# Designing a minibinder for a Planktothricoides methyltransferase

The target is a methyltransferase from Planktothricoides sp. SR001, or possibly one domain of it.

Target sequence: MKDYEGIWLPEGEVKLWQIPRTSGILLRSLVLAKQPQTILELGTSAGYSTLWLASGVLHTTGKVYSVDAAVPKLELATRHLTQAQVIHKVELIKGFIDQVLVEWQIPVDFVFLDADKANYLKYFKLLEPNLKPGAMIVADNVTDFGHLMEDFLRYIFESSHYINEILNIDHGLLIATKI

The starting binder has 76 residues: GHRLRFRFRARKDVQNEEDRIHLVAHQIESEALAAEKGATAVFDGNEVVIAADDLAVLRAFKDLALDDGFEILSED

Backbone model:
Amino acid sequence: MKDYEGIWLPEGEVKLWQIPRTSGILLRSLVLAKQPQTILELGTSAGYSTLWLASGVLHTTGKVYSVDAAVPKLELATRHLTQAQVIHKVELIKGFIDQVLVEWQIPVDFVFLDADKANYLKYFKLLEPNLKPGAMIVADNVTDFGHLMEDFLRYIFESSHYINEILNIDHGLLIATKI
Amino acid sequence: GHRLRFRFRARKDVQNEEDRIHLVAHQIESEALAAEKGATAVFDGNEVVIAADDLAVLRAFKDLALDDGFEILSED
Repeated sequence: MKDYEGIWLPEGEVKLWQIPRTSGILLRSLVLAKQPQTILELGTSAGYSTLWLASGVLHTTGKVYSVDAAVPKLELATRHLTQAQVIHKVELIKGFIDQVLVEWQIPVDFVFLDADKANYLKYFKLLEPNLKPGAMIVADNVTDFGHLMEDFLRYIFESSHYINEILNIDHGLLIATKI
Repeated sequence: GHRLRFRFRARKDVQNEEDRIHLVAHQIESEALAAEKGATAVFDGNEVVIAADDLAVLRAFKDLALDDGFEILSED
């Protein structure tokens, strides 16, 4: 009872979105194969995708940075990641994504976009100067929510700096690799 | 309302790294489903109690628990 009383938005209504388990396992597999040093997750929520990302770096020197503005969500994510014994691989950052990204200076080699869809291009442009060669960018729901992120999808698919594919899972999973 | 109680005992060993990760994944999934369907989900150690007014919601949780190999303790 007490635990889920903290899963509500500031407006008093709780919305918990997580990717399907198959997508979480896929994220873990990508991380294990890529062996990234710095994973940046935009949108933490209850820590579900964070769990899968962190599990992929448990036995490496890699680290997950996960950004969310909602304190109750970050508290819930902390509990979940602690229960899974992966919290030591995660830094939860409280803040609005654009404000965190304006000050970001750590090179990034794996990104998971799971935040407000209409702002993906804005966020991506703020993050892009810190993307390492070979960085992987993953975004879910790009087919069902493509109308909300048309500018982002056009930008990344028309760029000569990325090799891209949309997998027919999770209502469209974008995988992009910086070249 | 109606209640469903189940236990993680169907899992072989929740102390190993893989089982622990998957157990927490199941917990997050259940908490989200409960919030979506207007149910309550209470986790106490390795036991879970789902309470809902609609039996169809409890059947969905029961199916999910059985698919993940959990043991049903009671239904009322």

The target's site is largely helical. It presents Tyr48, Leu51, Trp52 and Ala84 alongside polar His80 and Gln83 and charged Arg21 and Arg28, while loops contribute Leu58, His59 and Gln85. The binder meets it mainly through helix 1.

All structures and binding outcomes here are computer predictions, not measurements. Each variant is made from the reference, the best design so far, and compared with it.

## Along the binder's first helix

Q: Binder Arg20 lies against target Ala84 and Gln85 and hydrogen-bonds to the Ala84 backbone. What does Arg20Asn do?

A: Predicted binding is essentially unchanged, and the starting design remains the reference. The shorter asparagine keeps only the contact with Ala84, which suggests that the hydrogen bond is dispensable.

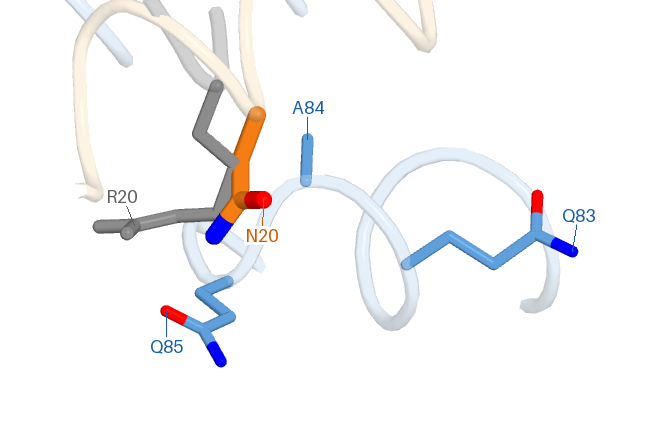
Arg20Asn beside target Gln83, Ala84 and Gln85, with the old side chain gray, the new one orange and target residues blue. In every panel, a dashed line is a polar contact in that particular model; some don't hold up in repeat predictions, and the text doesn't count them.

Q: Binder Ile21 nestles against target Leu51, Trp52 and Ser55. How does Ile21Val fare?

A: Predicted affinity holds steady, so the edit is not kept. Valine reaches the same residues despite having one carbon fewer, and apparently covers this mostly nonpolar patch well enough.

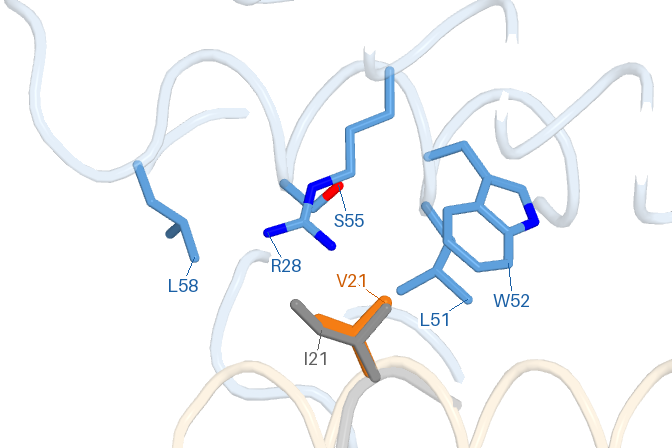
Ile21Val with target Leu51, Trp52 and Ser55.

Q: Binder Ile28 rests on target Tyr48 and His80, and binder Ala32 grazes Leu16 and Gln18. What follows from Ile28Val + Ala32Tyr?

A: The pair is computed to be neutral and is set aside. Val28 keeps both ring contacts, while Tyr32 spreads over target Leu16, Trp17 and Gln18. Either the added surface matters little or the two edits offset each other.

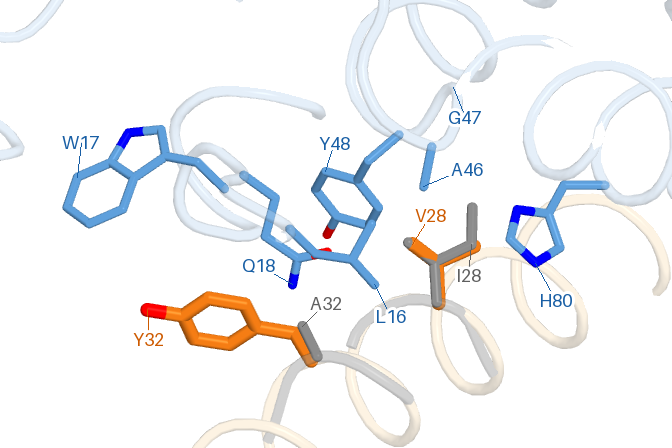
Ile28Val + Ala32Tyr with target Leu16, Trp17, Gln18, Tyr48 and His80.

Q: Binder Glu17 touches target Leu58 and hydrogen-bonds to His59, while binder Arg20 meets Ala84 and Gln85. What is the effect of Glu17Gln + Arg20Gln?

A: Predicted binding stays about level, and the reference stands. Gln17 keeps Leu58 but trades His59 for hydrogen bonds to the target backbone at Ala84 and Gln85. Gln20 touches Ala84 and bonds to the Gln83 backbone. This edge seems to accept alternative polar arrangements.

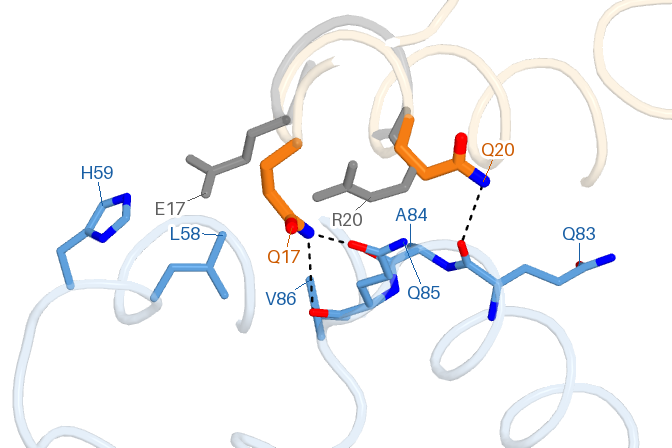
Glu17Gln + Arg20Gln with target Leu58, His59, Gln83, Ala84 and Gln85.

## Strand 2 and the polar rim

Q: Binder Val42, in strand 2, has no lasting contact with the target. Does Val42Ile change anything?

A: Predicted affinity hardly moves, and the edit is dropped. Isoleucine just brushes target Lys2, probably too lightly to matter.

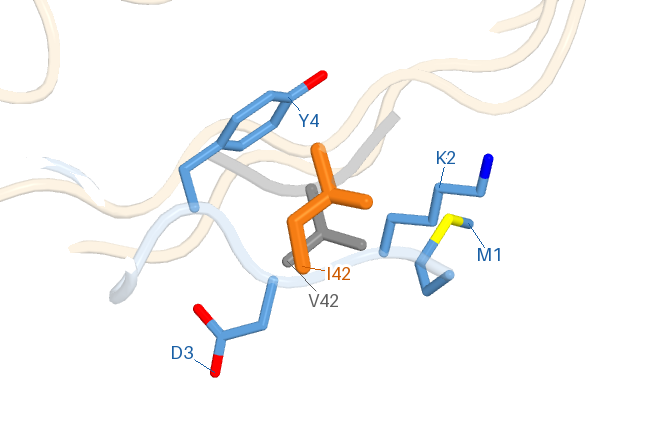
Val42Ile near target Met1, Lys2, Asp3 and Tyr4.

Q: Binder Glu31, in helix 1, hydrogen-bonds to target His80, and binder Arg20 to the Ala84 backbone. How does Arg20Met + Glu31Pro compare?

A: Predicted binding is far weaker, and the variant is discarded. No reliable bound arrangement emerges, so new contacts cannot be described. Proline is the likelier cause, since it lacks the backbone NH that a helix needs and cannot replace glutamate's hydrogen bond. Neither edit is tested alone, however.

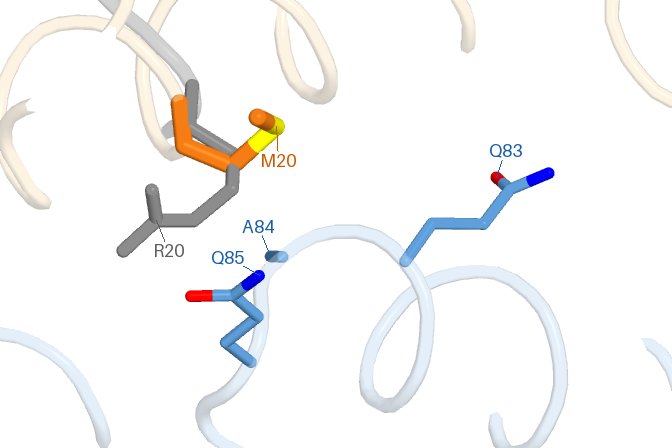
Arg20Met with target Gln83, Ala84 and Gln85.

Q: Binder His22 leans on target Trp52, and binder Gln27 hydrogen-bonds to Gln83. What comes of His22Thr + Gln27Glu?

A: There is little change in predicted affinity, so neither edit is carried forward. Thr22 leaves Trp52 and only skims target Arg21, while Glu27 forms a salt bridge with target Arg79. Binder Arg20 also loses its hydrogen bond. The new charge pair may compensate for these losses, or all these contacts may be minor.

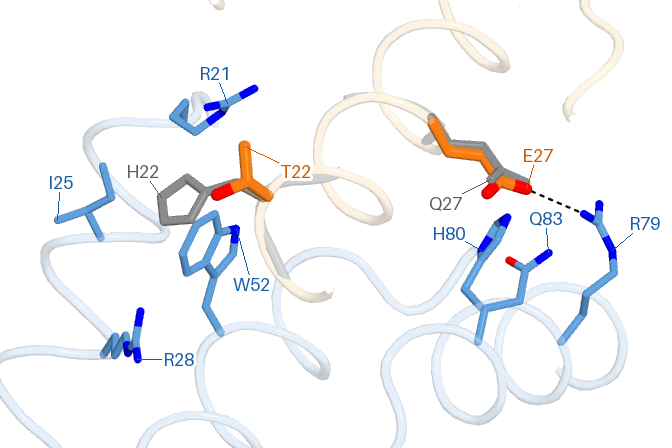
His22Thr + Gln27Glu with target Arg21, Trp52, Arg79 and Gln83.

## The face over Leu51 and Trp52, and strand 1

Q: Binder Ala25 sits against target Trp52, and Asp68, in binder helix 2, forms a salt bridge with target Arg21. What happens with Ala25Tyr + Asp68Lys?

A: Predicted affinity falls sharply, and the reference is retained. Tyr25 contacts target Arg21 and Trp52 and hydrogen-bonds to the Ile19 backbone, while Lys68 finds no stable partner. Binder His22 gains a hydrogen bond to target Arg21, but binder Glu29 loses its salt bridge to that arginine. Binder Val24 also parts from Leu51, and Gln27 loses its bond to Gln83.

The bulky ring may displace the helix, and lysine may be repelled by the arginine. Their separate effects are unknown.

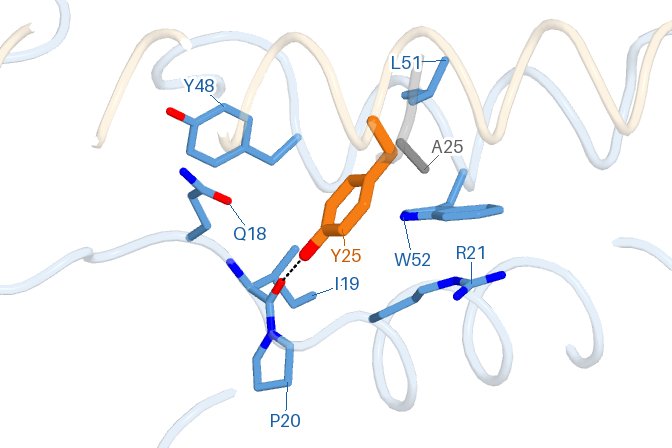
Ala25Tyr with target Ile19, Arg21, Tyr48 and Trp52.

Q: Binder Val24 fits among target Leu51, His80, Gln83 and Ala84. What does Val24Thr do?

A: The edit is computed to make little difference and is not adopted. Threonine keeps Leu51, His80 and Ala84 but not Gln83, and binder Arg20 loses its hydrogen bond. Its valine-like shape probably suits this partly polar niche.

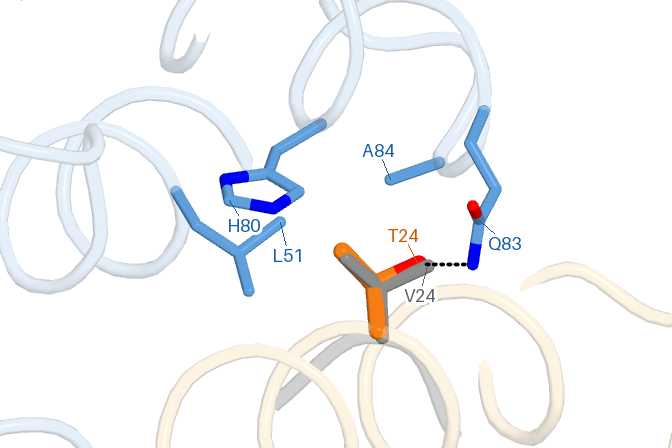
Val24Thr with target Leu51, His80, Gln83 and Ala84.

Q: Binder Phe6, in strand 1, makes no persistent target contact. How does Phe6Tyr fare?

A: The edit is predicted to strengthen binding, and this variant becomes the reference. Tyr6 does not engage the target either, so contacts do not explain the gain. The added hydroxyl might help settle the binder's own fold.

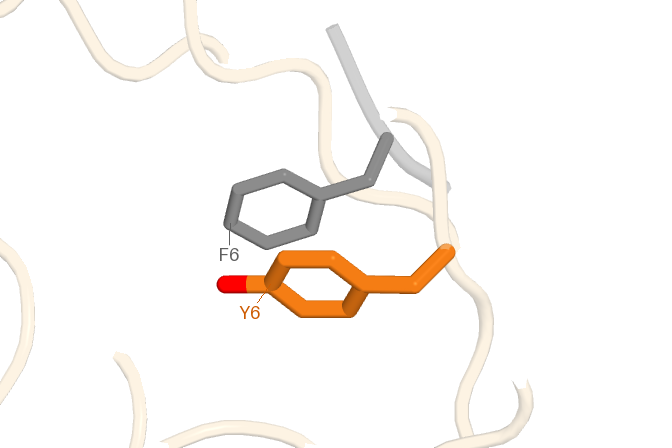
Phe6Tyr, with no target residue near enough to be drawn.

Q: With Tyr6 in place, binder Ile21 still meets target Leu51, Trp52 and Ser55. What is the effect of Ile21Met?

A: Predicted binding is much the same, so isoleucine stays. Methionine touches the same residues. Taken with the valine variant, this suggests that the patch accepts nonpolar side chains of several shapes.

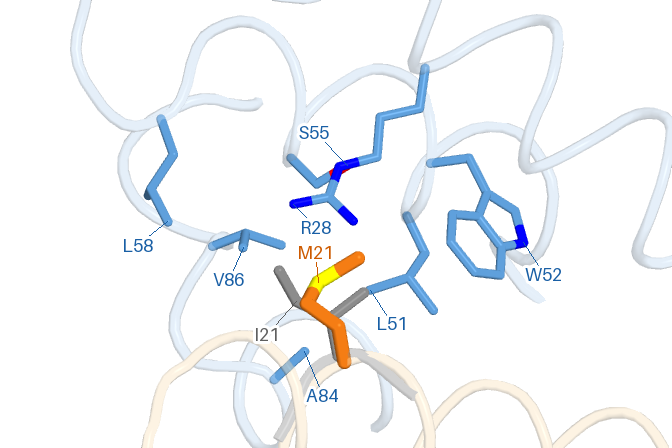
Ile21Met with target Leu51, Trp52 and Ser55.

Q: Binder Ala25 touches target Trp52, and binder Ala32 lightly meets Gln18. What follows from Ala25Ile + Ala32Ile?

A: Predicted affinity is about equal, and the pair is left behind. Ile25 reaches target Tyr48, Leu51 and Trp52, and Ile32 settles against Gln18. Binder Ile21, however, loses Leu51 and Trp52, so the larger residue at 25 appears to take over its neighbor's contacts more than it adds to them.

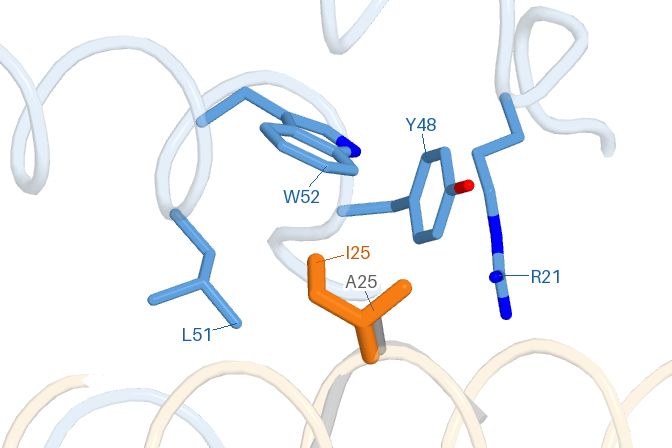
Ala25Ile with target Arg21, Tyr48, Leu51 and Trp52.

## Helix 1 and its surroundings

Q: Binder Arg20 contacts target Ala84 and Gln85, with a hydrogen bond to the Ala84 backbone, while binder Glu36 has no regular target partner. How does Arg20Phe + Glu36Asn compare?

A: The pair is computed to be unfavorable and is rejected. Phe20 lies against the same residues without the hydrogen bond, and Asn36 grazes target Leu16. Asparagine at 20 loses that bond at no apparent cost, so its absence is an unlikely explanation. An aromatic ring may suit this polar edge poorly, or the edit at 36 may be responsible.

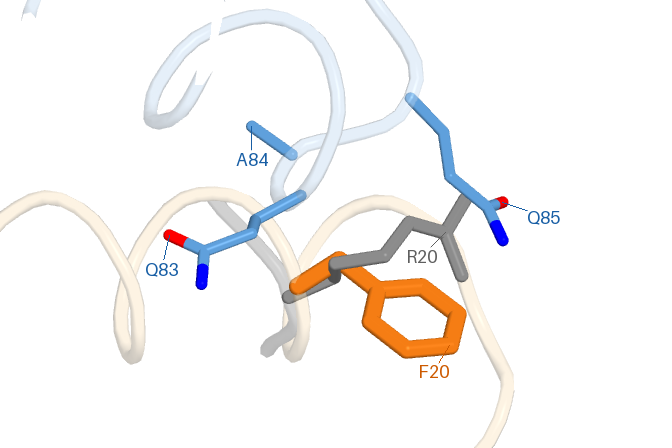
Arg20Phe with target Gln83, Ala84 and Gln85.

Q: Binder Ala25 presents its methyl group to target Trp52. What does Ala25Asp do?

A: Predicted affinity decreases, and alanine stays. Asp25 touches Trp52, forms a salt bridge with target Arg21 and hydrogen-bonds to Tyr48. Meanwhile binder Arg20 loses its hydrogen bond, and binder Ile21 slips off Ser55. Stripping water from a carboxylate beside aromatic rings probably costs more than the new bonds return, and aspartate also favors helices less than alanine does.

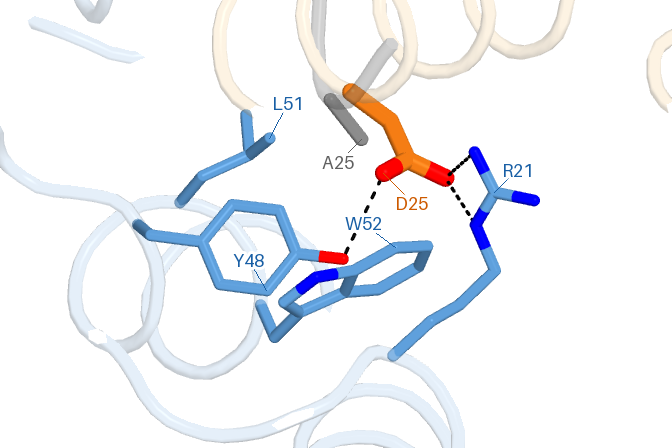
Ala25Asp with target Arg21, Tyr48, Leu51 and Trp52.

Q: Neither binder Leu4, in a loop, nor binder Ser30, in helix 1, is in sustained contact with the target. What comes of Leu4Pro + Ser30Thr?

A: Predicted binding is stronger, and both edits join Tyr6 in the new reference. Neither new residue engages the target, so contacts offer no explanation. Proline might stiffen the loop, or threonine might improve packing within the binder, but neither can be credited individually.

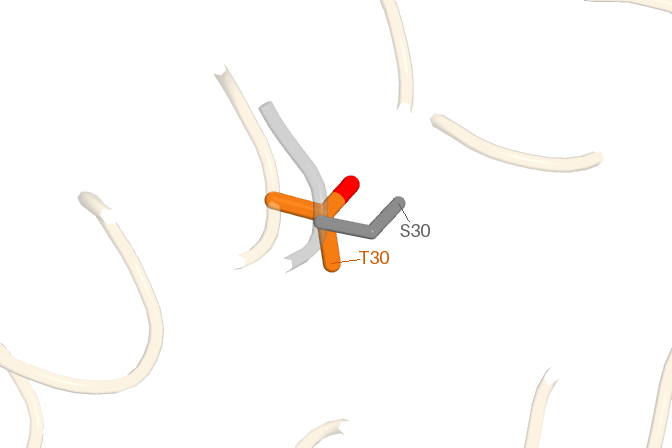
Ser30Thr, with no target residue close enough to appear.

## The complete interface

The best design overall carries Leu4Pro + Phe6Tyr + Ser30Thr. Its predicted binding is far stronger than that of the starting design, and its interface is modelled with confidence, yet its target contacts are the same.

Final sequence: GHRPRYRFRARKDVQNEEDRIHLVAHQIETEALAAEKGATAVFDGNEVVIAADDLAVLRAFKDLALDDGFEILSED

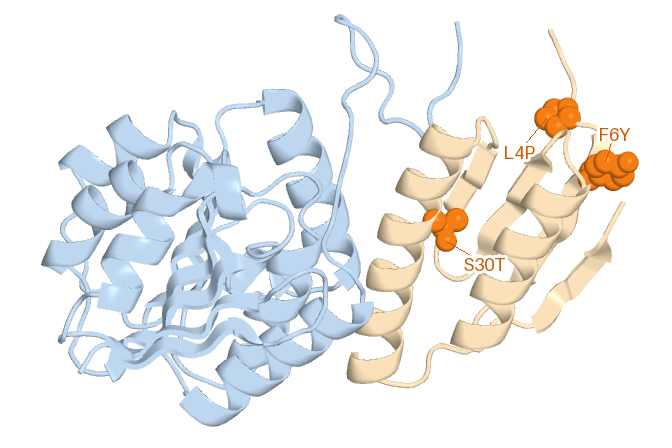
The whole final complex, with the target pale blue, the binder pale orange and the side chains that differ from the start as orange spheres.

## What this target wants from a binder

The predictions favor an unbroken helix with a largely nonpolar face. Binder position 21 covers target Leu51, Trp52 and Ser55 about equally well with isoleucine, valine or methionine. Position 24 takes valine or similarly shaped threonine beside Leu51 and His80. Position 25 suits alanine against Trp52, and position 28 suits isoleucine against Tyr48 and His80. Isoleucine at 25 and valine at 28 are each tolerated within a paired edit.

Around this face, the favored design places binder Glu18 against target Arg28, binder Glu29 and Asp68 against target Arg21, and binder Glu31 against target His80, although none of these is tested alone. Binder positions 17, 20, 22 and 27 accept other polar residues.

The predictions argue against aspartate at 25, even with its salt bridge. Less certainly, because each comes with another edit, they discourage proline at 31, tyrosine at 25, lysine at 68 and large nonpolar residues at 20. Extra contacts bring no predicted gain here, whereas edits away from the interface do, so the predictions favor preserving the binding face and refining the scaffold behind it.